Engineer: The site on this DarT domain-containing protein mixes exposed hydrophobic side chains with charged ones, so a binder has to cover greasy surface without burying charges unpaired. Our starting point is a 76-residue minibinder with three helices.

Target: MRLYHYVAKGNTVLTDGILSFAQNPHADLSYYYKRSGETTHNGICQWMERCFKGRSRAVRAFSEPIQYTEKSINMFKPFIENADLFAIDVNSLMKDGLIEAVYVSPAIRPDLDKDLPQDVDERLVKLDSVADIDTSPVDWSVCNEKLGLRFSVVPYYLIVVKDGIIPPQYITKQNN

Starting binder: MKALVDLLVEEFGEFLGGFLGNLKGNKEEIKKKLENAKKFYEEEIKKAPGDDEEERILKEAYEKFIKIIEKAIKEL

This is the structural model for those sequences.
């Protein structure tokens, strides 16, 4: 099983691995400072850990590469179309004891989900194992086209990793 | 409406953090990428001139994305 991660070109992923927030004090902190009320990177990490254990050491990944067409737009388009794409070997990470937990954030379907949660953290569902990761193909046409979902939320996973890093040996650069 | 916008902004901030997380080096290239993304959202806002709920959600979310991007550029 593989999950997918986007990073801006000019990254060090194949040397340093994929870094969680805890291991990257230069991540975009403006959002987290405002949301948490914290003034330091360590303070934000502690705030994240109160959400759930390992939150600051989680890496975001998708079940497949994000898709868009000339007729549909994903809200991440300006970032992903010129990014590097990496595949993560989740089975080897699990076999080697590096995965502590996996959470999923389901896609929002405004036409089907009329009662949205008040808090984004309430959407996260802890999976019992990596085997519960849904590998079914995403219907990008519904997410991006019929509902005007130029801003539709893409389903994603948070992989809580030991030490907050996915080492390079578990990572393969993909064609993007 | 407010709840959906807040969800979109949270997921945008989380995505952006990971997207920029492994960058070592050229701050000018990072700034260029952020400026291009800002321009994209500005153009999308212009394409939604109507008053329906979806267009209002899009405008509000993208305006907040732009502010997050502007802050990130300033902190480079």
């Amino acid at each position: 099983m593989r999950l997918y991660h986007y990073v801006a070109k000019g990254n060090t992923v194949l040397t340093d691995g994929i870094l969680s927030f805890a291991q990257n004090p230069h991540a975009d902190l403006s959002y987290y400072y405002k949301r948490s009320g914290e003034t330091t990177h360590n303070g934000i990490c502690q705030w994240m850990e109160r959400c759930f254990k390992g939150r600051s050491r989680a890496v975001r990944a998708f079940s497949e590469p994000i898709q868009y067409t000339e007729k549909s737009i994903n809200m991440f388009k300006p970032f992903i179309e010129n990014a590097d794409l990496f595949a993560i070997d989740v089975n080897s990470l699990m076999k080697d004891g590096l995965i502590e937990a996996v959470y999923v954030s389901p896609a929002i379907r405004p036409d089907l989900d009329k009662d949205l949660p008040q808090d984004v953290d309430e959407r996260l569902v802890k999976l019992d194992s990596v085997a519960d990761i849904d590998t079914s193909p995403v219907d990008w046409s519904v997410c991006n086209e019929k509902l005007g979902l130029r801003f539709s939320v893409v389903p994603y996973y948070l992989i809580v990793v030991k030490d907050g890093i996915i080492p390079p040996q578990y990572i393969t650069k993909q064609n993007n | 409406m407010k709840a959906l916008v807040d969800l979109l902004v949270e997921e945008f901030g989380e995505f952006l953090g990971g997207f920029l997380g492994n960058l070592k080096g050229n701050k000018e290239e990072i700034k260029k990428k952020l400026e291009n993304a800002k321009k994209f959202y500005e153009e999308e806002i212009k394409k939604a001139p109507g008053d329906d709920e979806e267009e209002r959600i899009l405008k509000e979310a993208y305006e907040k994305f732009i502010k997050i991007i502007e802050k990130a550029i300033k902190e480079l």

Analyst: Every structure and every effect on binding here comes from computed models of the complex, not from measurement.

Engineer: The first step is Glu55Asp, in binder helix 3, where the glutamate has no stable target contact. Tell me what it does to affinity.

Analyst: It leaves predicted affinity about unchanged. Asp55 forms a salt bridge with target Arg150, but an exposed ion pair may gain little over contact with water. The starting design stays.

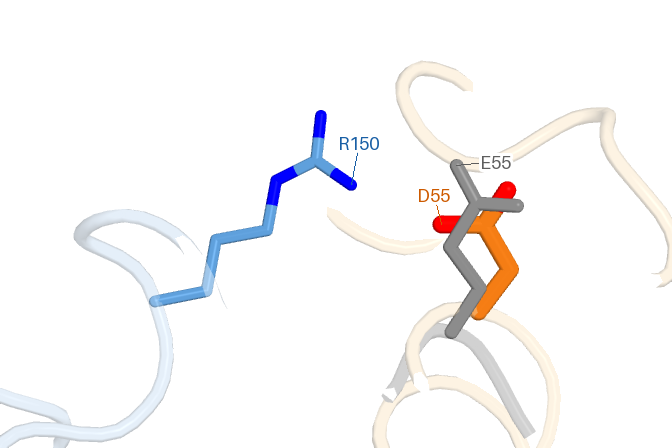
Glu55Asp beside target Arg150, with the old side chain gray, the new one orange and target residues blue. These views use one predicted model apiece and draw its polar contacts as dashes; a bond that most other predictions lack is treated as absent in the text.

Engineer: Binder Lys33, in helix 2, rests against target Ala8. Were the binder to carry Lys33Gln, how would it fare?

Analyst: Likely better, and this becomes the best design so far. Gln33 keeps that contact, reaches target Lys9 and hydrogen-bonds to its backbone. A neutral amide plausibly suits a neighboring lysine better than another positive charge does.

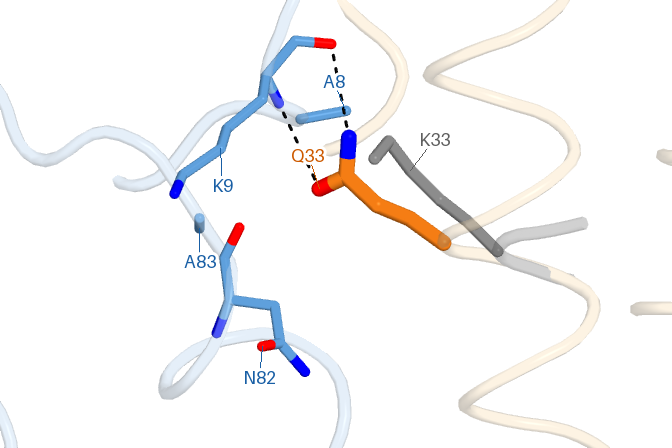
Lys33Gln with target Ala8, Lys9, Asn82 and Ala83.

Engineer: Next come Leu4Tyr, Phe15Thr and Lys24Gln. In helix 1, Leu4 touches target Leu116, and Phe15 sits among target Arg60, Phe62, Phe76, Phe79 and Ile80. Loop residue Lys24 grazes target Thr12 and Asp16. Is binding strength sacrificed, preserved or improved?

Analyst: Sacrificed heavily, in the prediction. Tyr4 adds target contacts and Gln24 meets target Thr12. Thr15 hydrogen-bonds to target Arg60 but loses Phe62 and Ile80. An underfilled hydrophobic pocket is a likely cause, though no edit is isolated.

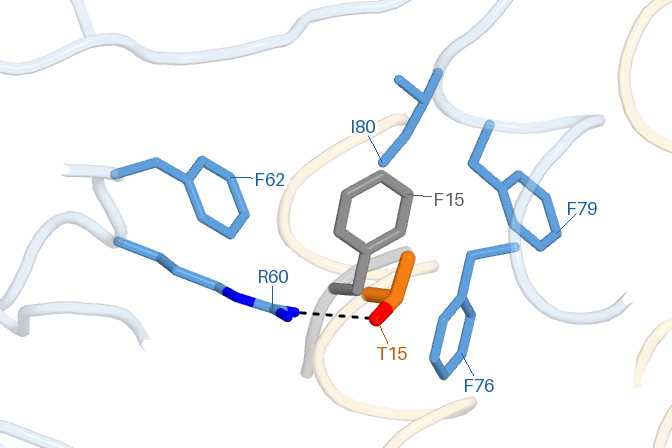
Phe15Thr with target Arg60, Phe62, Phe76, Phe79 and Ile80.

Engineer: Binder Glu29, in helix 2, lies against target Lys9. Tell me what Glu29Ile does to affinity.

Analyst: Computed affinity hardly moves, so the edit is dropped. Ile29 touches the same lysine, which suggests that the negative charge contributes little here.

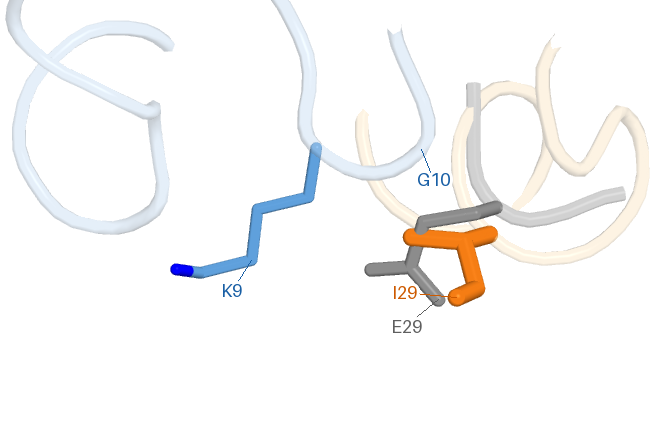
Glu29Ile with target Lys9 and Gly10.

Engineer: Binder Val9, in helix 1, contacts target Tyr31. How would Val9Ala fare against the best design so far?

Analyst: Likely on par. Alanine only brushes the tyrosine, so this contact seems to matter little. Valine stays.

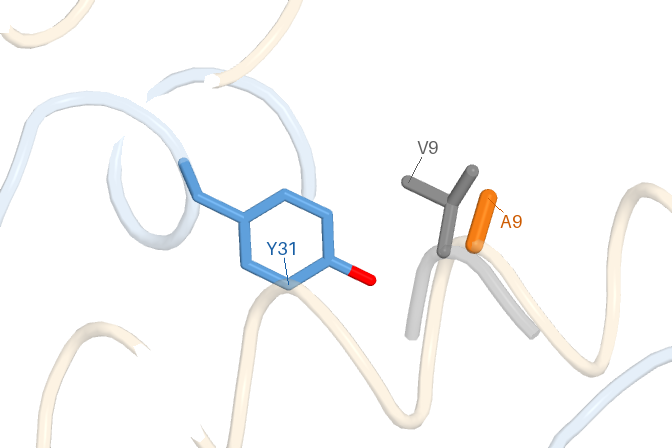
Val9Ala beside target Tyr31.

Engineer: Now take Leu8His, Phe19Tyr and Phe40Val. In helix 1, Leu8 touches target Phe151, while Phe19 contacts target Val7, Ala8, Phe79 and Ala83 and shares a backbone hydrogen bond with that Ala8. In helix 2, Phe40 covers target Lys77 and Pro78. Does the set cost binding strength or add to it?

Analyst: It costs predicted strength. His8 adds target Met75 and Ile108, and Tyr19 adds a hydrogen bond to the backbone of target Phe79, but Val40 loses target Lys77. A polar ring in greasy surroundings, or the smaller side chain at 40, may outweigh the gains.

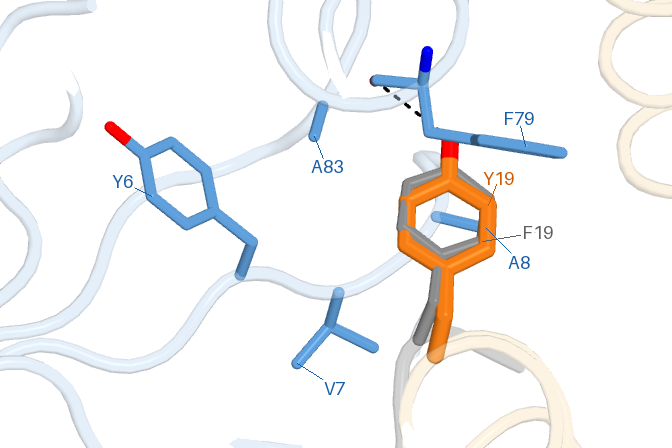
Phe19Tyr with target Tyr6, Val7, Ala8, Phe79 and Ala83.

Engineer: Glu14Arg, Phe15Tyr and Leu16Tyr all fall in helix 1. Glu14 hydrogen-bonds to target Tyr32 and pairs with target Arg55, Phe15 fills its pocket, and Leu16 touches target Leu29 and Phe79. Tell me what they do to affinity.

Analyst: They lower modelled affinity. Arg14 lands near the like charge of target Arg60, Tyr15 loses target Phe79 and Ile80, and Tyr16 keeps the leucine's partners. Both charge repulsion and a hydroxyl in the hydrophobic pocket could contribute.

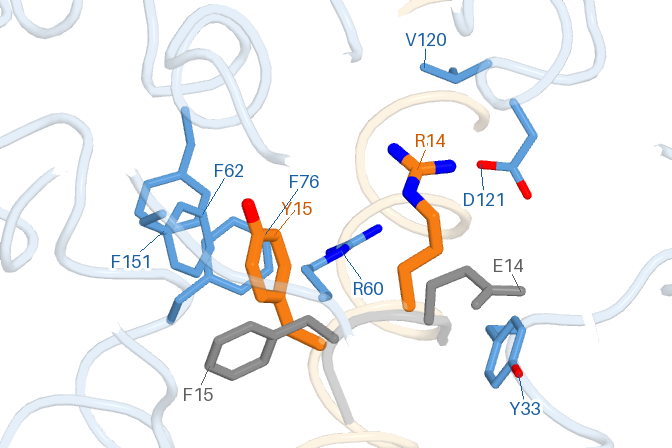
Glu14Arg and Phe15Tyr with target residues including Arg60, Phe62, Phe76 and Val120.

Engineer: In binder helix 2, Ile30 skims target Ala8 and Lys9, Gln33 holds those same residues, and Leu34 skims target Phe79. Were the binder to carry Ile30Ala, Gln33Leu and Leu34Ala, how would it fare?

Analyst: Likely worse. Leu33 touches target Ala8 and Phe79, but its side chain cannot make the glutamine's hydrogen bond. Neither alanine keeps a stable target contact, and trimming two large side chains might also loosen the binder's own core.

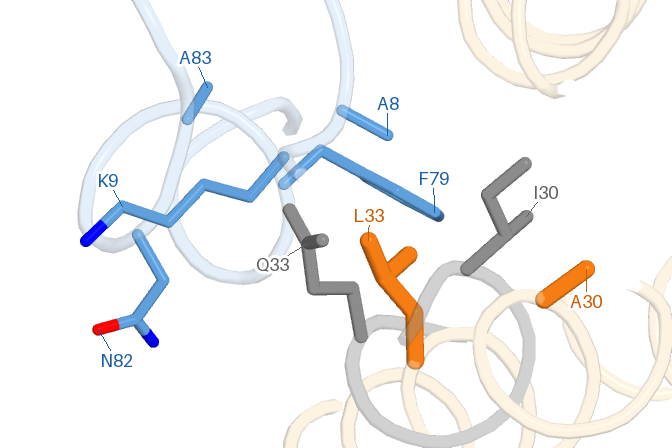
Gln33Leu and Ile30Ala with target Ala8, Lys9, Phe79, Asn82 and Ala83.

Engineer: Consider Glu14Ile, Ala37Met and Tyr62Trp. Glu14 engages target Tyr32 and Arg55, Ala37 in helix 2 sits against target Pro78 and Phe79, and Tyr62 in helix 3 hydrogen-bonds to the backbone of target Ile73. Is binding strength lost, kept or gained?

Analyst: The models say some is lost. Ile14 contacts target Arg60 in place of the glutamate's partners, Trp62 touches target Ile73 without the hydrogen bond, and Met37 keeps the same neighbors. Binder Glu11 also loses its salt bridge to target Arg60. The missing polar pairs may be responsible, as may the bulk at 37.

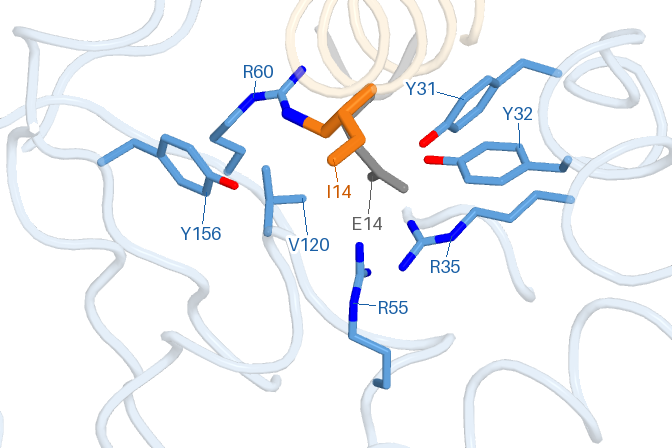
Glu14Ile with target residues including Tyr32, Arg55 and Arg60.

Engineer: The next step combines Ile30Met, Leu34Ile and Glu75Tyr. Ile30 and Leu34 make their glancing contacts, and Glu75 in helix 3 just reaches target Asp28, Leu29 and Ser30. Tell me what happens to affinity.

Analyst: It is predicted to stay about level, so none is kept. Met30 meets target Ala8 and Asn11, Tyr75 meets target Ser30, and Ile34 still only grazes target Phe79. These look like peripheral contacts with little to offer.

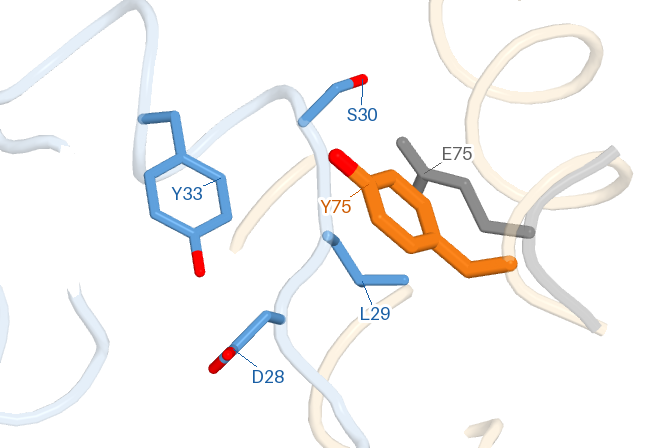
Glu75Tyr with target Asp28, Leu29, Ser30 and Tyr33.

Engineer: In binder helix 1, Leu7 contacts target Leu116, Pro117, Asp119 and Val120, and Gly18 lightly meets target His5, Tyr6 and Val7. Binder Phe40 covers target Lys77 and Pro78. How would a design with Leu7Met, Gly18Thr and Phe40Ile fare?

Analyst: Likely worse than the best design so far. Met7 trades the leucine's partners for target Arg123, Thr18 has no lasting contact, and Ile40 loses target Lys77. Thinner packing is a reasonable explanation, but the three effects cannot be separated.

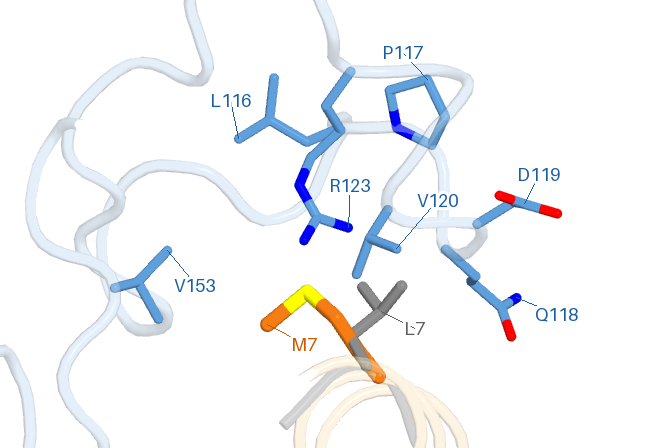
Leu7Met with target residues including Leu116, Pro117, Val120 and Arg123.

Engineer: Then there are Ala37Glu, Glu54Asp and Glu55Arg. Ala37 faces target Pro78 and Phe79, while in helix 3 Glu54 brushes target Arg150 and Glu55 has no regular partner. Do they sacrifice binding strength, preserve it or improve it?

Analyst: They sacrifice a great deal of predicted strength. Glu37 hydrogen-bonds to target Asn82 but puts a charge against the hydrophobic pair, which is probably costly. Asp54 touches target Gly148, Arg55 finds no partner, and binder Glu11 loses its salt bridge to target Arg60, so the cause may be shared.

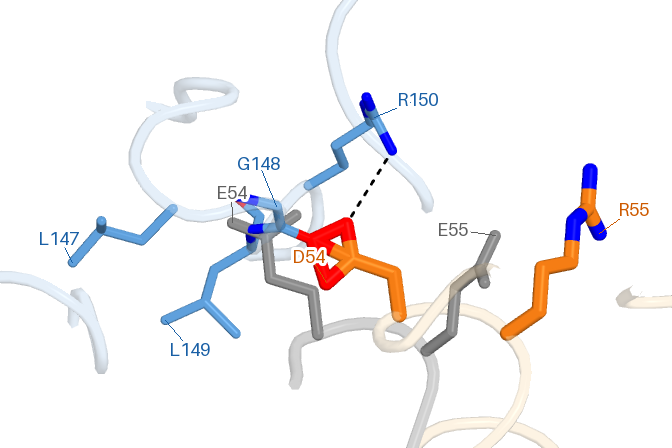
Glu54Asp and Glu55Arg with target Leu147, Gly148, Leu149 and Arg150.

Engineer: Now come Glu11Asp, Glu14Ser and Glu55Asp. Glu11, in helix 1, pairs with target Arg60 and touches target Val120 and Val153. Glu14 holds target Tyr32 and Arg55, and Glu55 is unengaged. Tell me what these do to affinity.

Analyst: They raise predicted affinity, and all three join Gln33 in the best design so far. Asp11 keeps the salt bridge, adds a backbone hydrogen bond to target Arg60, and settles against target Met75 and Tyr156. Ser14 gives up the glutamate's polar bonds, while Asp55 pairs with target Lys146. Glu55Asp alone makes little difference in the first step, so a closer fit around target Arg60 is a plausible reason, though no single edit can take the credit.

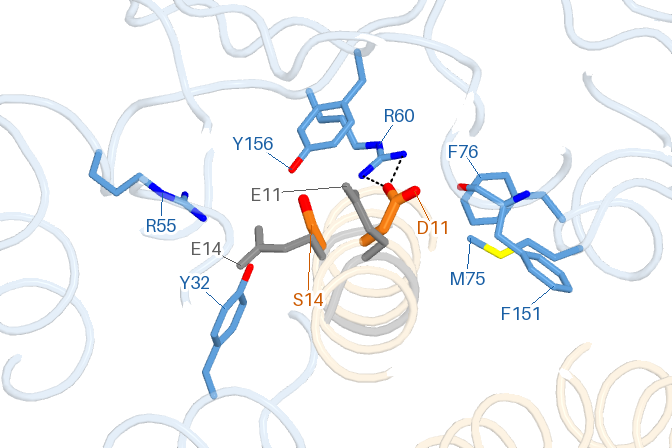
Glu11Asp and Glu14Ser with target residues including Tyr32, Arg55, Arg60, Met75 and Tyr156.

Engineer: Binder Lys71, in helix 3, leans on target Ser30. Were the binder to carry Lys71Thr, how would it fare?

Analyst: Likely on par, so lysine stays. Thr71 touches the same serine, which suggests that the contact needs neither length nor charge.

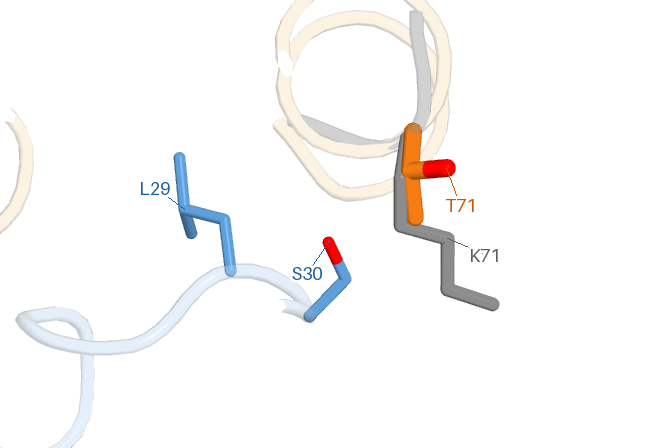
Lys71Thr with target Leu29 and Ser30.

Engineer: Take Val9Ile, Asn26Pro and Phe65Trp. Val9 now only grazes target Tyr31, loop residue Asn26 has no stable target contact, and Phe65 in helix 3 rests on target Met75. Does binding strength fall, hold or rise?

Analyst: Computed strength falls sharply. Ile9 meets the tyrosine more fully, Trp65 keeps the methionine, and Pro26 remains unengaged. Binder Asp11 loses target Tyr156, and binder Asp55 loses its salt bridge. Proline's rigidity or tryptophan's bulk might shift the helices, but the contacts at the edited positions do not explain the drop.

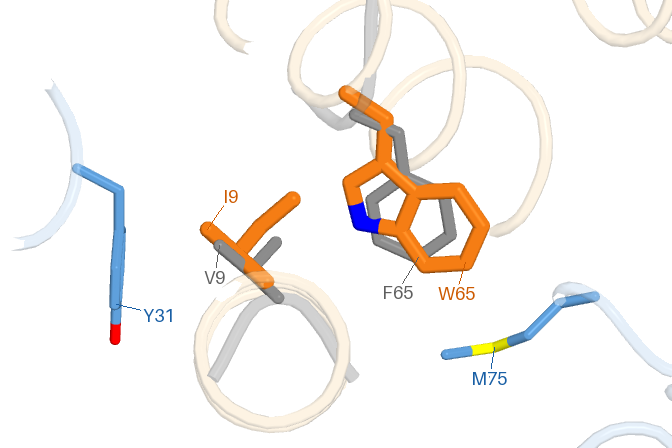
Phe65Trp and Val9Ile with target Tyr31 and Met75.

Engineer: What about Asn26Asp, Gln33Arg and Ala37Leu? Asn26 has no target partner, Gln33 now just skims target Ala8, Lys9 and Asn82, and Ala37 sits on target Pro78 and Phe79. Tell me what they do to affinity.

Analyst: They lower predicted affinity greatly. Asp26 stays unengaged, Arg33 hydrogen-bonds to the backbone of target Lys9, and Leu37 keeps the alanine's neighbors. However, binder Asp11 loses target Met75 and Tyr156, and binder Phe15 loses target Ile80. Leucine may wedge the surfaces apart, although the new charges could also matter.

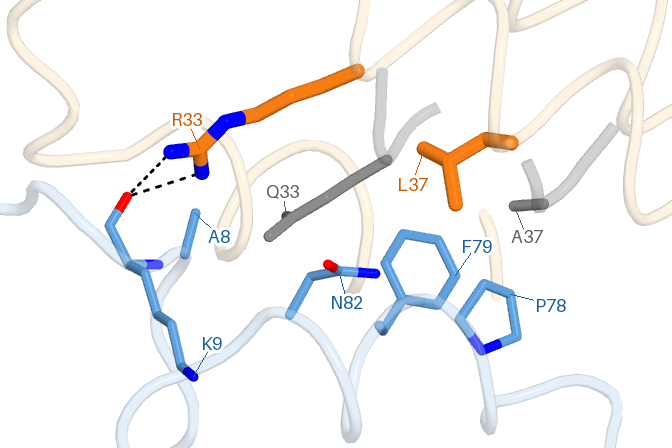
Ala37Leu and Gln33Arg with target Ala8, Lys9, Pro78, Phe79 and Asn82.

Engineer: Which design comes out best overall?

Analyst: The one carrying Glu11Asp, Glu14Ser, Lys33Gln and Glu55Asp. It is predicted to bind far better than the start, and its interface is modelled with confidence.

Final binder: MKALVDLLVEDFGSFLGGFLGNLKGNKEEIKKQLENAKKFYEEEIKKAPGDDEEDRILKEAYEKFIKIIEKAIKEL

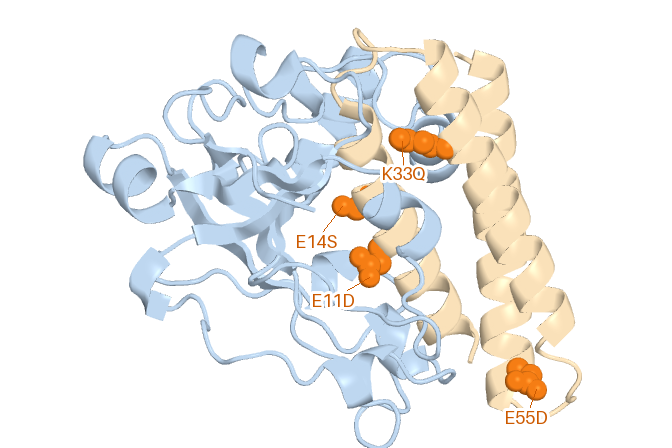
The final complex, with the target pale blue, the binder pale orange and side chains that differ from the start as orange spheres.

Engineer: So what does this target want from a binder?

Analyst: The predictions favor hydrophobic cover for the target stretch from Met75 to Ile80, supplied by binder Phe12, Phe15, Leu16, Phe19, Ala37, Phe40, Tyr41 and Phe65. Binder Leu4, Leu7 and Leu8 extend that cover toward target Leu116 and Phe151. Among the binder's polar positions, they favor a neutral glutamine at 33 and an aspartate at 11 paired with target Arg60, together with serine at 14 and aspartate at 55. Binder positions 29 and 71 look tolerant.

They disfavor designs with a hydroxyl-bearing side chain at binder position 15, a smaller aliphatic one at 40, a positive charge at 14, or something larger than alanine at 37. Those warnings all come from combined edits, so each is an inference. Overall, the predictions favor leaving the hydrophobic center intact and tuning the polar residues around it.